A binder for this cyclase from Bacteroidota faces a mixed surface. Helices and strands bring together a greasy patch rich in methionine, valine and isoleucine, bordered by acidic side chains and exposed backbone. The chemical problem is to cover the nonpolar part without stripping water from polar groups that then find no partner.

The target sequence is: MRSFSSSNEFHIFNINKPKKIKMNVIIKVSMANYDAWKEEFDNHAERAAVCDESKTTVGKVDETSCIVMLYDVDMKGMQELMGSEFMITLSEKMQIVNDEMHSFAPLQP

The starting binder, a nanobody (VHH), is: QLQLVESGGGLVQAGGSMRLSCAASRNVGGYYVGWHRQAPGKQRELVAKIYLSAPKYADSVKGRFTISRDNTKNTVYLQMNSLKVEDTAVYYCAAIPNFSLERYWGQGTQVTVSS

Backbone model:
Amino acid sequence: MRSFSSSNEFHIFNINKPKKIKMNVIIKVSMANYDAWKEEFDNHAERAAVCDESKTTVGKVDETSCIVMLYDVDMKGMQELMGSEFMITLSEKMQIVNDEMHSFAPLQP
Amino acid sequence: QLQLVESGGGLVQAGGSMRLSCAASRNVGGYYVGWHRQAPGKQRELVAKIYLSAPKYADSVKGRFTISRDNTKNTVYLQMNSLKVEDTAVYYCAAIPNFSLERYWGQGTQVTVSS
């Protein structure tokens, strides 16, 4: 019997939150050295926190390039992270460039 | 939103040089910025792009073209040397925010290389 009125009043307090923009993305990435990049990538907790890291997939292409698939990415959060002083410094040091980026539908439910 | 305006195009003889400019309406220091071109009857193709201090070039222009940026003027440049008739095209500036699917285009500037 909890009732209408308490639900309705909680809805009023909970003014429509902005929709989160979440997407799956596939990225072709270049870097000076894949092994060094991969170590940084695997240990980057802030990046892991803005996507479903359990589904994150990296396919090495060669010693200076790879394909990254990220799932359920918080696009705003990731954009803020990638624009940080830390990430810009790291990108210059390791010569990290996202050559291409595309969105995609989930491969499996 | 972000506006990009190209300038510097025109007529030049083969073997000559030309510098294109792309003025952005706001700071694009963290963006991927570059130049594409489209010749009549052909698809638009990447010519050069730059992210931070890392330029990349199409094979057909390596050694002849140089992309650079001046973030204090929100401007990206394409220096084109040793121009060939095959470089004749409309040149477009493009900008992509870091980690974004959006792309902004300028209106284009015609470059015509005469023999």

All structures and binding effects described here are computed predictions, not laboratory measurements. Residues are numbered sequentially along each chain, not by an antibody scheme. Each step makes one mutation in the working design, the best variant up to that point.

## Step 1: L101F

Binder Leu101, in CDR3, rests against target Met23, Met101 and His102. Against the target, L101F is predicted to make for a better binder. Phe101 keeps those partners and also reaches target Met75 and Ser103, so the broader ring probably covers more of this methionine-rich surface. The mutation joins the working design.

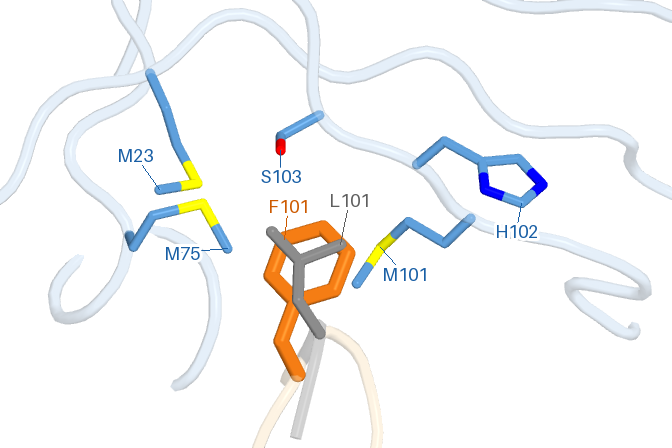
L101F, with the old side chain in gray, the new one in orange, and target Met23, Met75, Met101, His102 and Ser103 in blue. Each close-up shows one of several predicted models, with close polar atoms joined by dashes; some don't hold up in repeat predictions, and the text doesn't count them.

## Step 2: S100N

Binder Ser100, in CDR3, only grazes target Gln79 and Met101. With S100N, the binder is computed to bind far more weakly than the working design. No reliable bound structure emerges, so the cause is uncertain, but an amide may need more room than this part of the loop has. Ser100 stays.

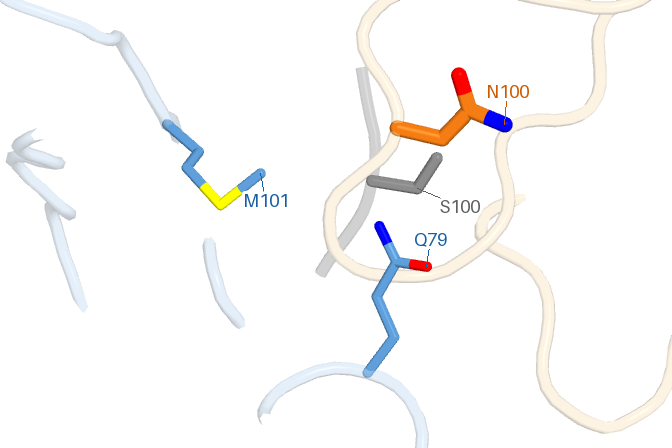
S100N overlaid on the earlier design's pose, beside target Gln79 and Met101.

## Step 3: S53V

Binder Ser53, in CDR2, hydrogen-bonds to target Glu92. S53V is expected to render the binder far less potent at binding the target. The variant cannot be placed with confidence. Valine has no hydroxyl, and it presumably leaves the carboxylate facing methyl groups in place of a donor. Ser53 is kept.

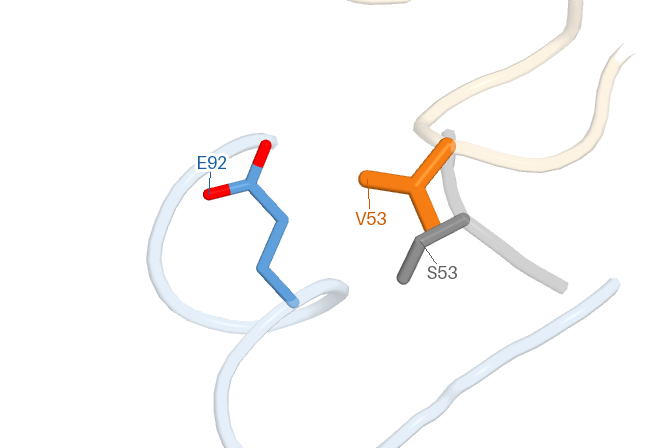
S53V beside target Glu92.

## Step 4: F99H

Binder Phe99, in CDR3, sits among target Val25, Ile27, Leu70, Val73, Met75, Met78, Met82 and Met101, and its backbone hydrogen-bonds to target Gln79. Predicted affinity for F99H is severely compromised. There is no trustworthy complex to inspect. Histidine is aromatic but smaller and more polar, and this pocket probably offers little to repay the water its nitrogens lose. Phe99 remains.

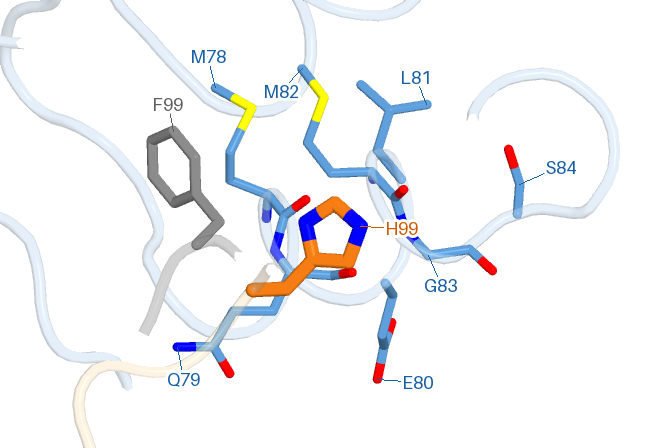
F99H laid onto the earlier design's pose, with the target stretch from Met78 to Ser84.

## Step 5: S100E

S100E puts a carboxylate where binder Ser100 lightly brushes target Gln79 and Met101. Modelled binding under this mutation is greatly impaired. The variant has no well-defined placement. Glutamate's length could crowd the loop, and its charge could be costly so near a nonpolar pocket. The working design keeps serine.

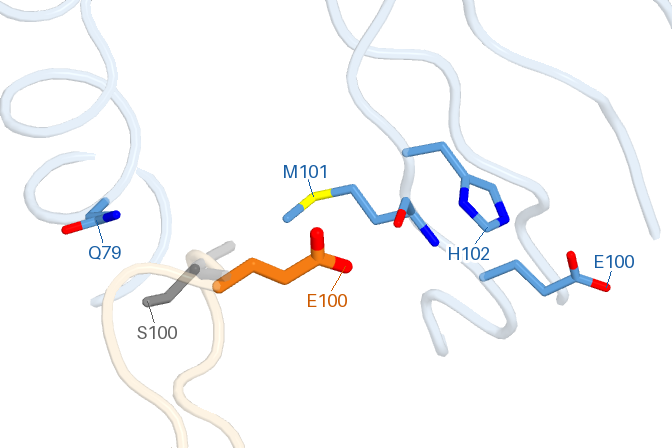
S100E overlaid on the earlier design's pose, near target Gln79, Glu100, Met101 and His102.

## Step 6: F101P

Binder Phe101 covers target Met23, Met75, Met101, His102 and Ser103. The calculation estimates that F101P sharply diminishes binding. It gives no dependable bound arrangement. Proline removes the broad ring, restricts the backbone and lacks an amide hydrogen, so lost packing and a distorted CDR3 are both plausible causes. Phe101 is retained.

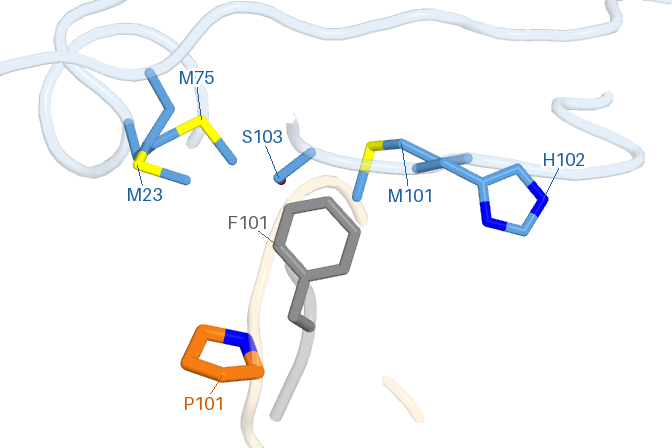
F101P with target Met23, Met75, Met101, His102 and Ser103.

## Step 7: F99G

F99G removes the binder side chain that lies among target Ile27, Met75, Met78, Met82 and their nonpolar neighbours. This is predicted to make for a far worse binder. How the variant would sit is unresolved, but glycine probably leaves the pocket empty and loosens the loop as well. Phe99 stays.

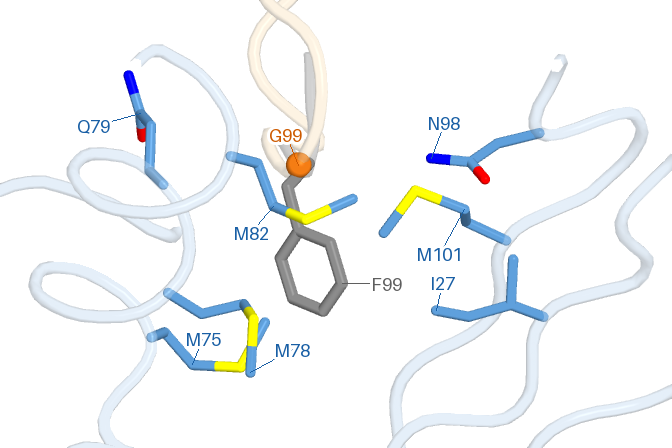
F99G with target Ile27, Met75, Met78, Gln79, Met82, Asn98 and Met101.

## Step 8: S100H

S100H places an imidazole at binder Ser100, which has only glancing contact with target Gln79 and Met101. This variant is computed to bind much more weakly than the working design, and serine is kept. No convincing complex is obtained. Asparagine, glutamate and histidine differ in chemistry but are all larger than serine, which suggests a limit set by space or loop shape.

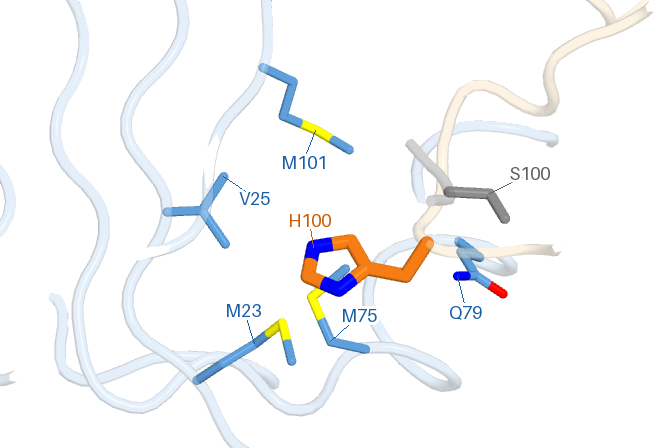
S100H laid onto the earlier design's pose, with target Met23, Val25, Met75, Gln79 and Met101.

## Step 9: L52E

Binder Leu52, in CDR2, lies along a target helix at Ile88, Ser91 and Glu92. L52E is expected to leave the binder far less potent at binding. Its position on the target becomes uncertain. Glutamate is likely a poor partner for target Ile88 and may also be repelled by Glu92. Leu52 remains.

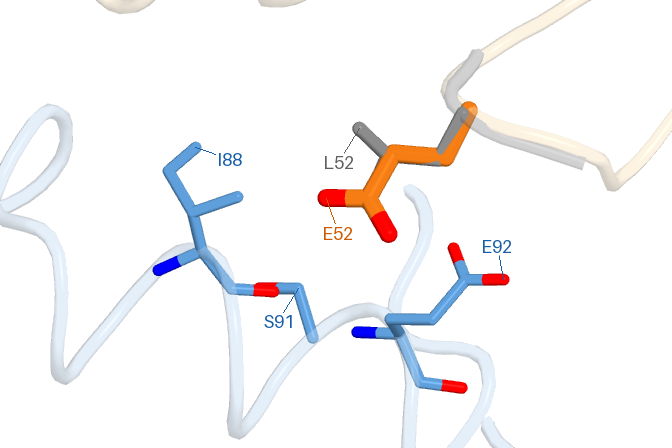
L52E overlaid on the earlier design's pose, against target Ile88, Ser91 and Glu92.

## Step 10: N98D

Binder Asn98, in CDR3, hydrogen-bonds to the backbone of target Met82 in the starting design, but in the working design it only skims target Gln79, Met82 and Asn98. Predicted affinity for N98D is heavily compromised. No reliable structure results, and such light contacts do not explain the size of the effect. Aspartate has nearly the same shape, so its charge or the missing amide donor is the likely cause. The binder keeps Asn98.

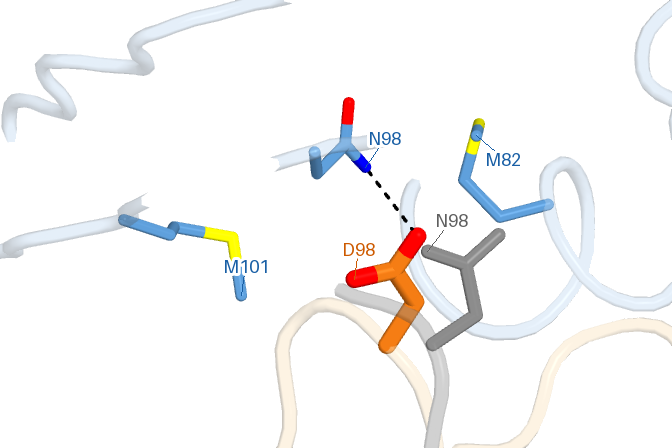
Binder mutation N98D with target Met82, Asn98 and Met101.

## Step 11: G30R

Binder Gly30, in CDR1, makes no lasting contact with the target. Under G30R, modelled binding is improved. Arg30 forms a salt bridge with target Glu85, hydrogen-bonds to the backbone of target Gly83 and leans on target Ile88. Binder Asn98 also regains its hydrogen bond to the target Met82 backbone. Arginine seems to suit this acidic edge by carrying a positive charge on a long, partly nonpolar stem. The mutation is carried forward.

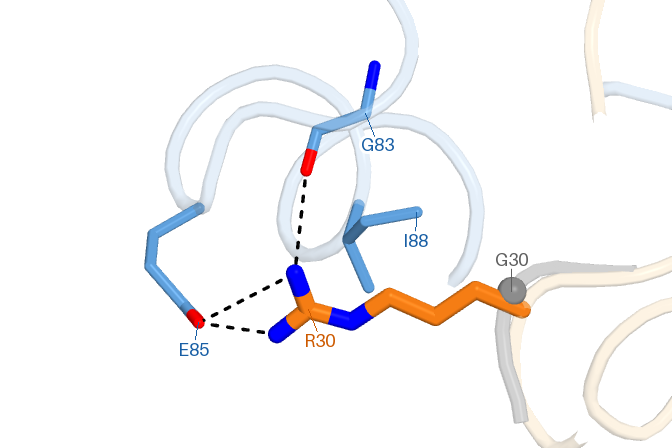
G30R with target Gly83, Glu85 and Ile88.

## Step 12: F99G alongside Arg30

With Arg30 in the binder, Phe99 still occupies the target's methionine-lined pocket and bonds through its backbone to target Gln79. The calculation estimates that F99G greatly diminishes binding here too. The variant again lacks a credible placement, which suggests that the added salt bridge cannot make up for an empty pocket. Phe99 is retained.

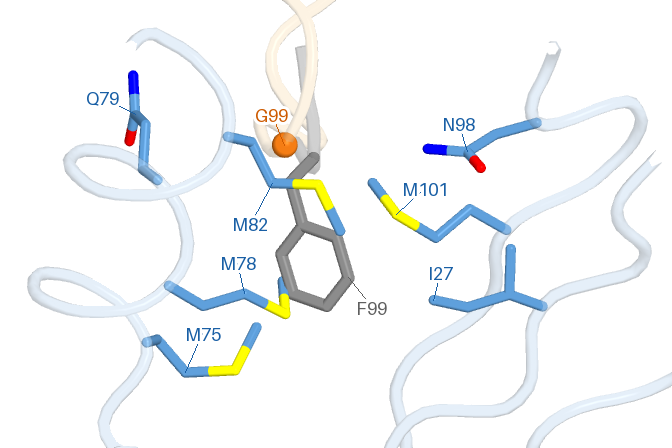
F99G amid target Ile27, Met75, Met78, Gln79, Met82, Asn98 and Met101.

## Step 13: Y51F

Binder Tyr51, in CDR2, rests on target Val97. Y51F makes for an essentially unchanged binder in the prediction. Phe51 lies in loose contact with target Ser91, Ile96 and Val97, and the tyrosine hydroxyl appears to contribute little. The working design keeps Tyr51.

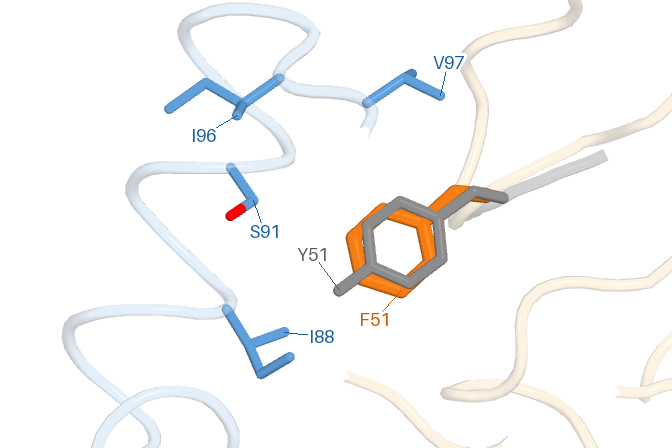
Y51F with target Ile88, Ser91, Ile96 and Val97.

## Step 14: R30E

R30E reverses the charge of binder Arg30, which engages target Gly83, Glu85 and Ile88. This variant is computed to bind far more weakly than the working design. Its bound geometry is unresolved. Glutamate cannot donate a hydrogen bond to a backbone carbonyl, and it probably turns attraction to target Glu85 into repulsion. Arg30 stays.

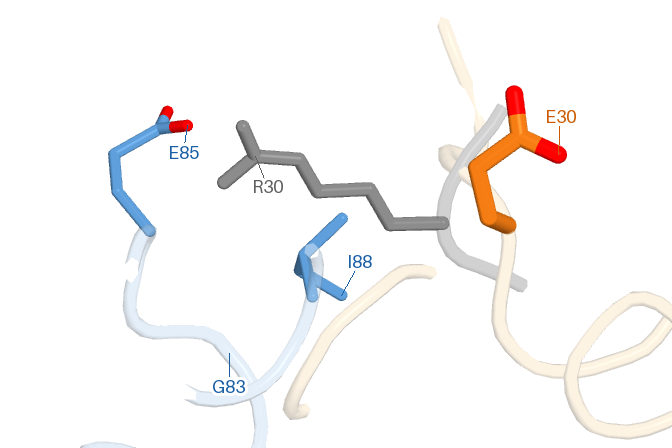
R30E laid onto the earlier design's pose, with target Gly83, Glu85 and Ile88.

## Step 15: K49Y

Binder Lys49, in CDR2, hydrogen-bonds to the backbone of target Asp99. K49Y is expected to leave the binder about equally potent at binding. Tyr49 also hydrogen-bonds to target Asp99, so a donor that reaches this residue may be enough, with or without a positive charge. Lys49 is kept.

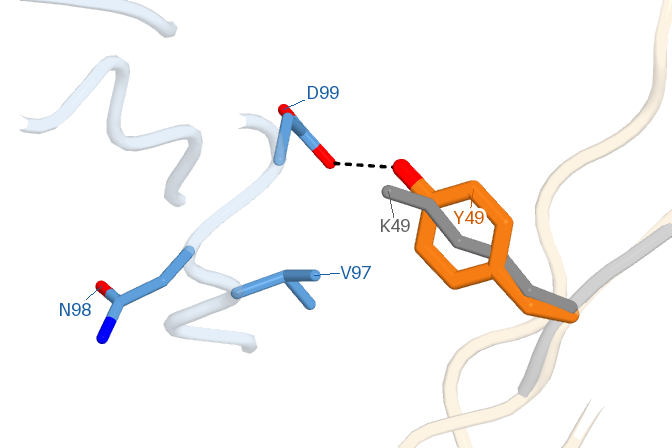
K49Y beside target Val97, Asn98 and Asp99.

## Step 16: L52Q

L52Q puts a neutral amide where binder Leu52 meets target Ile88, Ser91 and Glu92. Predicted binding is strongly impaired. Of those partners, Gln52 keeps only Ile88, and binder Asn98 loses its bond to the target Met82 backbone. New contacts appear from binder Arg30 to target Gly83, binder Tyr51 to target Ser91, and the binder Ser53 backbone to target Glu92, but they apparently do not compensate. Since glutamine and glutamate both fare badly, lost nonpolar packing is a better explanation than charge alone. Leu52 remains.

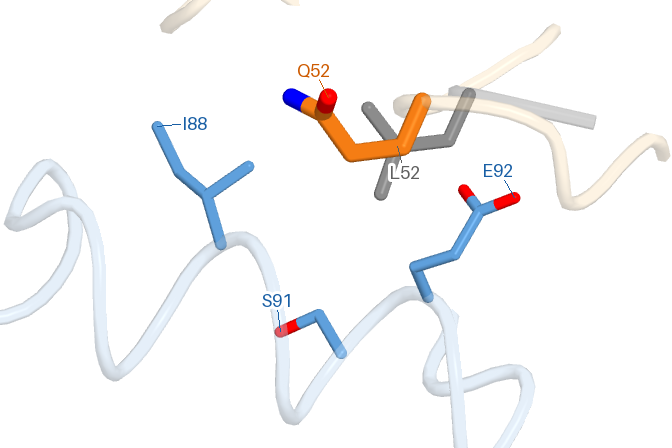
L52Q against target Ile88, Ser91 and Glu92.

## Step 17: A54I

Binder Ala54, in CDR2, just reaches target Val97. The calculation estimates that A54I boosts binding. Ile54 settles against target Gln95 and Val97. Nearby, binder Lys56 now contacts target Val97, and the binder Ser53 backbone hydrogen-bonds to target Glu92. The larger side chain probably fills a gap and helps seat the loop. The mutation enters the working design.

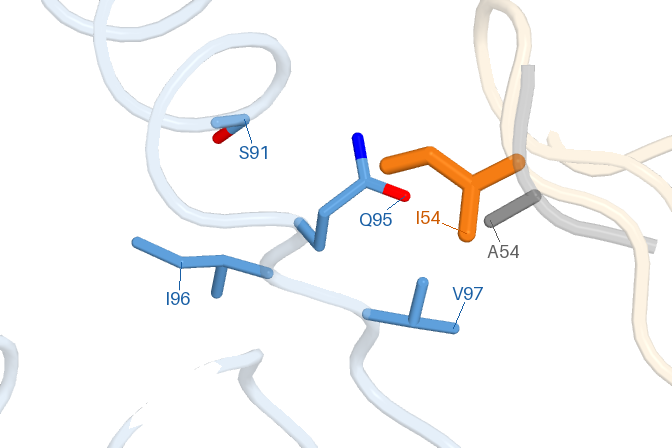
A54I with target Ser91, Gln95, Ile96 and Val97.

## Step 18: I54V

I54V trims a carbon from binder Ile54, which lies against target Gln95 and Val97. Predicted affinity is about unaltered. Val54 keeps both partners. Binder Tyr51 gains contact with target Val97 as binder Tyr32 loses it, and the binder Ser53 backbone loses its bond to target Glu92. A branched nonpolar side chain of either size seems sufficient, and that backbone bond appears dispensable. Ile54 stays.

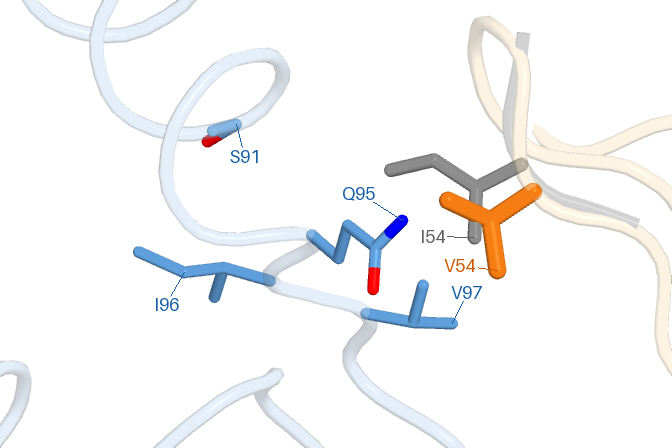
I54V with target Ser91, Gln95, Ile96 and Val97.

## The resulting design

The best design overall carries L101F, G30R and A54I. It is predicted to bind far better than the starting nanobody, and its interface is modelled with confidence.

Its sequence is: QLQLVESGGGLVQAGGSMRLSCAASRNVGRYYVGWHRQAPGKQRELVAKIYLSIPKYADSVKGRFTISRDNTKNTVYLQMNSLKVEDTAVYYCAAIPNFSFERYWGQGTQVTVSS

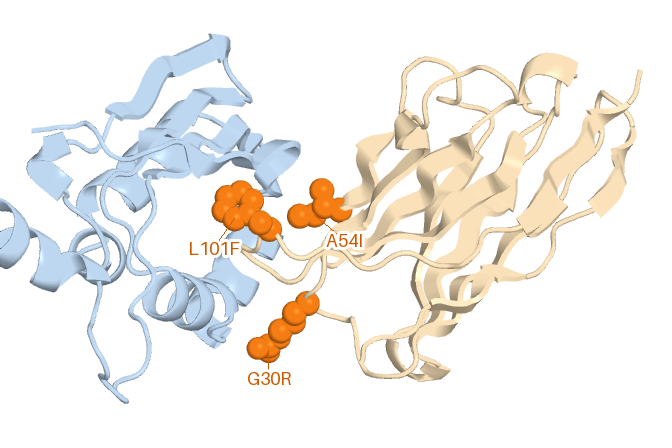
The whole final complex, with the target in pale blue, the binder in pale orange and the side chains that differ from the start as orange spheres.

## What the target wants from a binder

The predictions favor large nonpolar rings in CDR3, with binder Phe99 in the methionine-lined pocket and Phe101 on the adjoining surface. The neighbouring binder residues matter more than their modest contacts suggest: position 100 does best as a small serine, and position 98 as a neutral amide able to bond to the target Met82 backbone.

Around this core, they favor a long positive side chain at binder position 30, facing target Glu85. In CDR2 they favor leucine at 52 against target Ile88, a hydroxyl at 53 for target Glu92, and isoleucine or valine at 54 over target Gln95 and Val97. Binder Tyr32 bonds to the target Asn98 backbone and binder Lys56 to target Ser30 and Asp99, though neither is tested by mutation. There is some latitude at binder position 49, which accepts lysine or tyrosine, and at 51, which accepts tyrosine or phenylalanine.

The binder residues that the predictions advise against are histidine or glycine at 99, proline at 101, larger side chains at 100, polar ones at 52 and valine at 53. Added negative charge also deserves caution near this acid-bordered site, since it sharply lowers predicted binding wherever it is tried, at binder positions 30, 52, 98 and 100.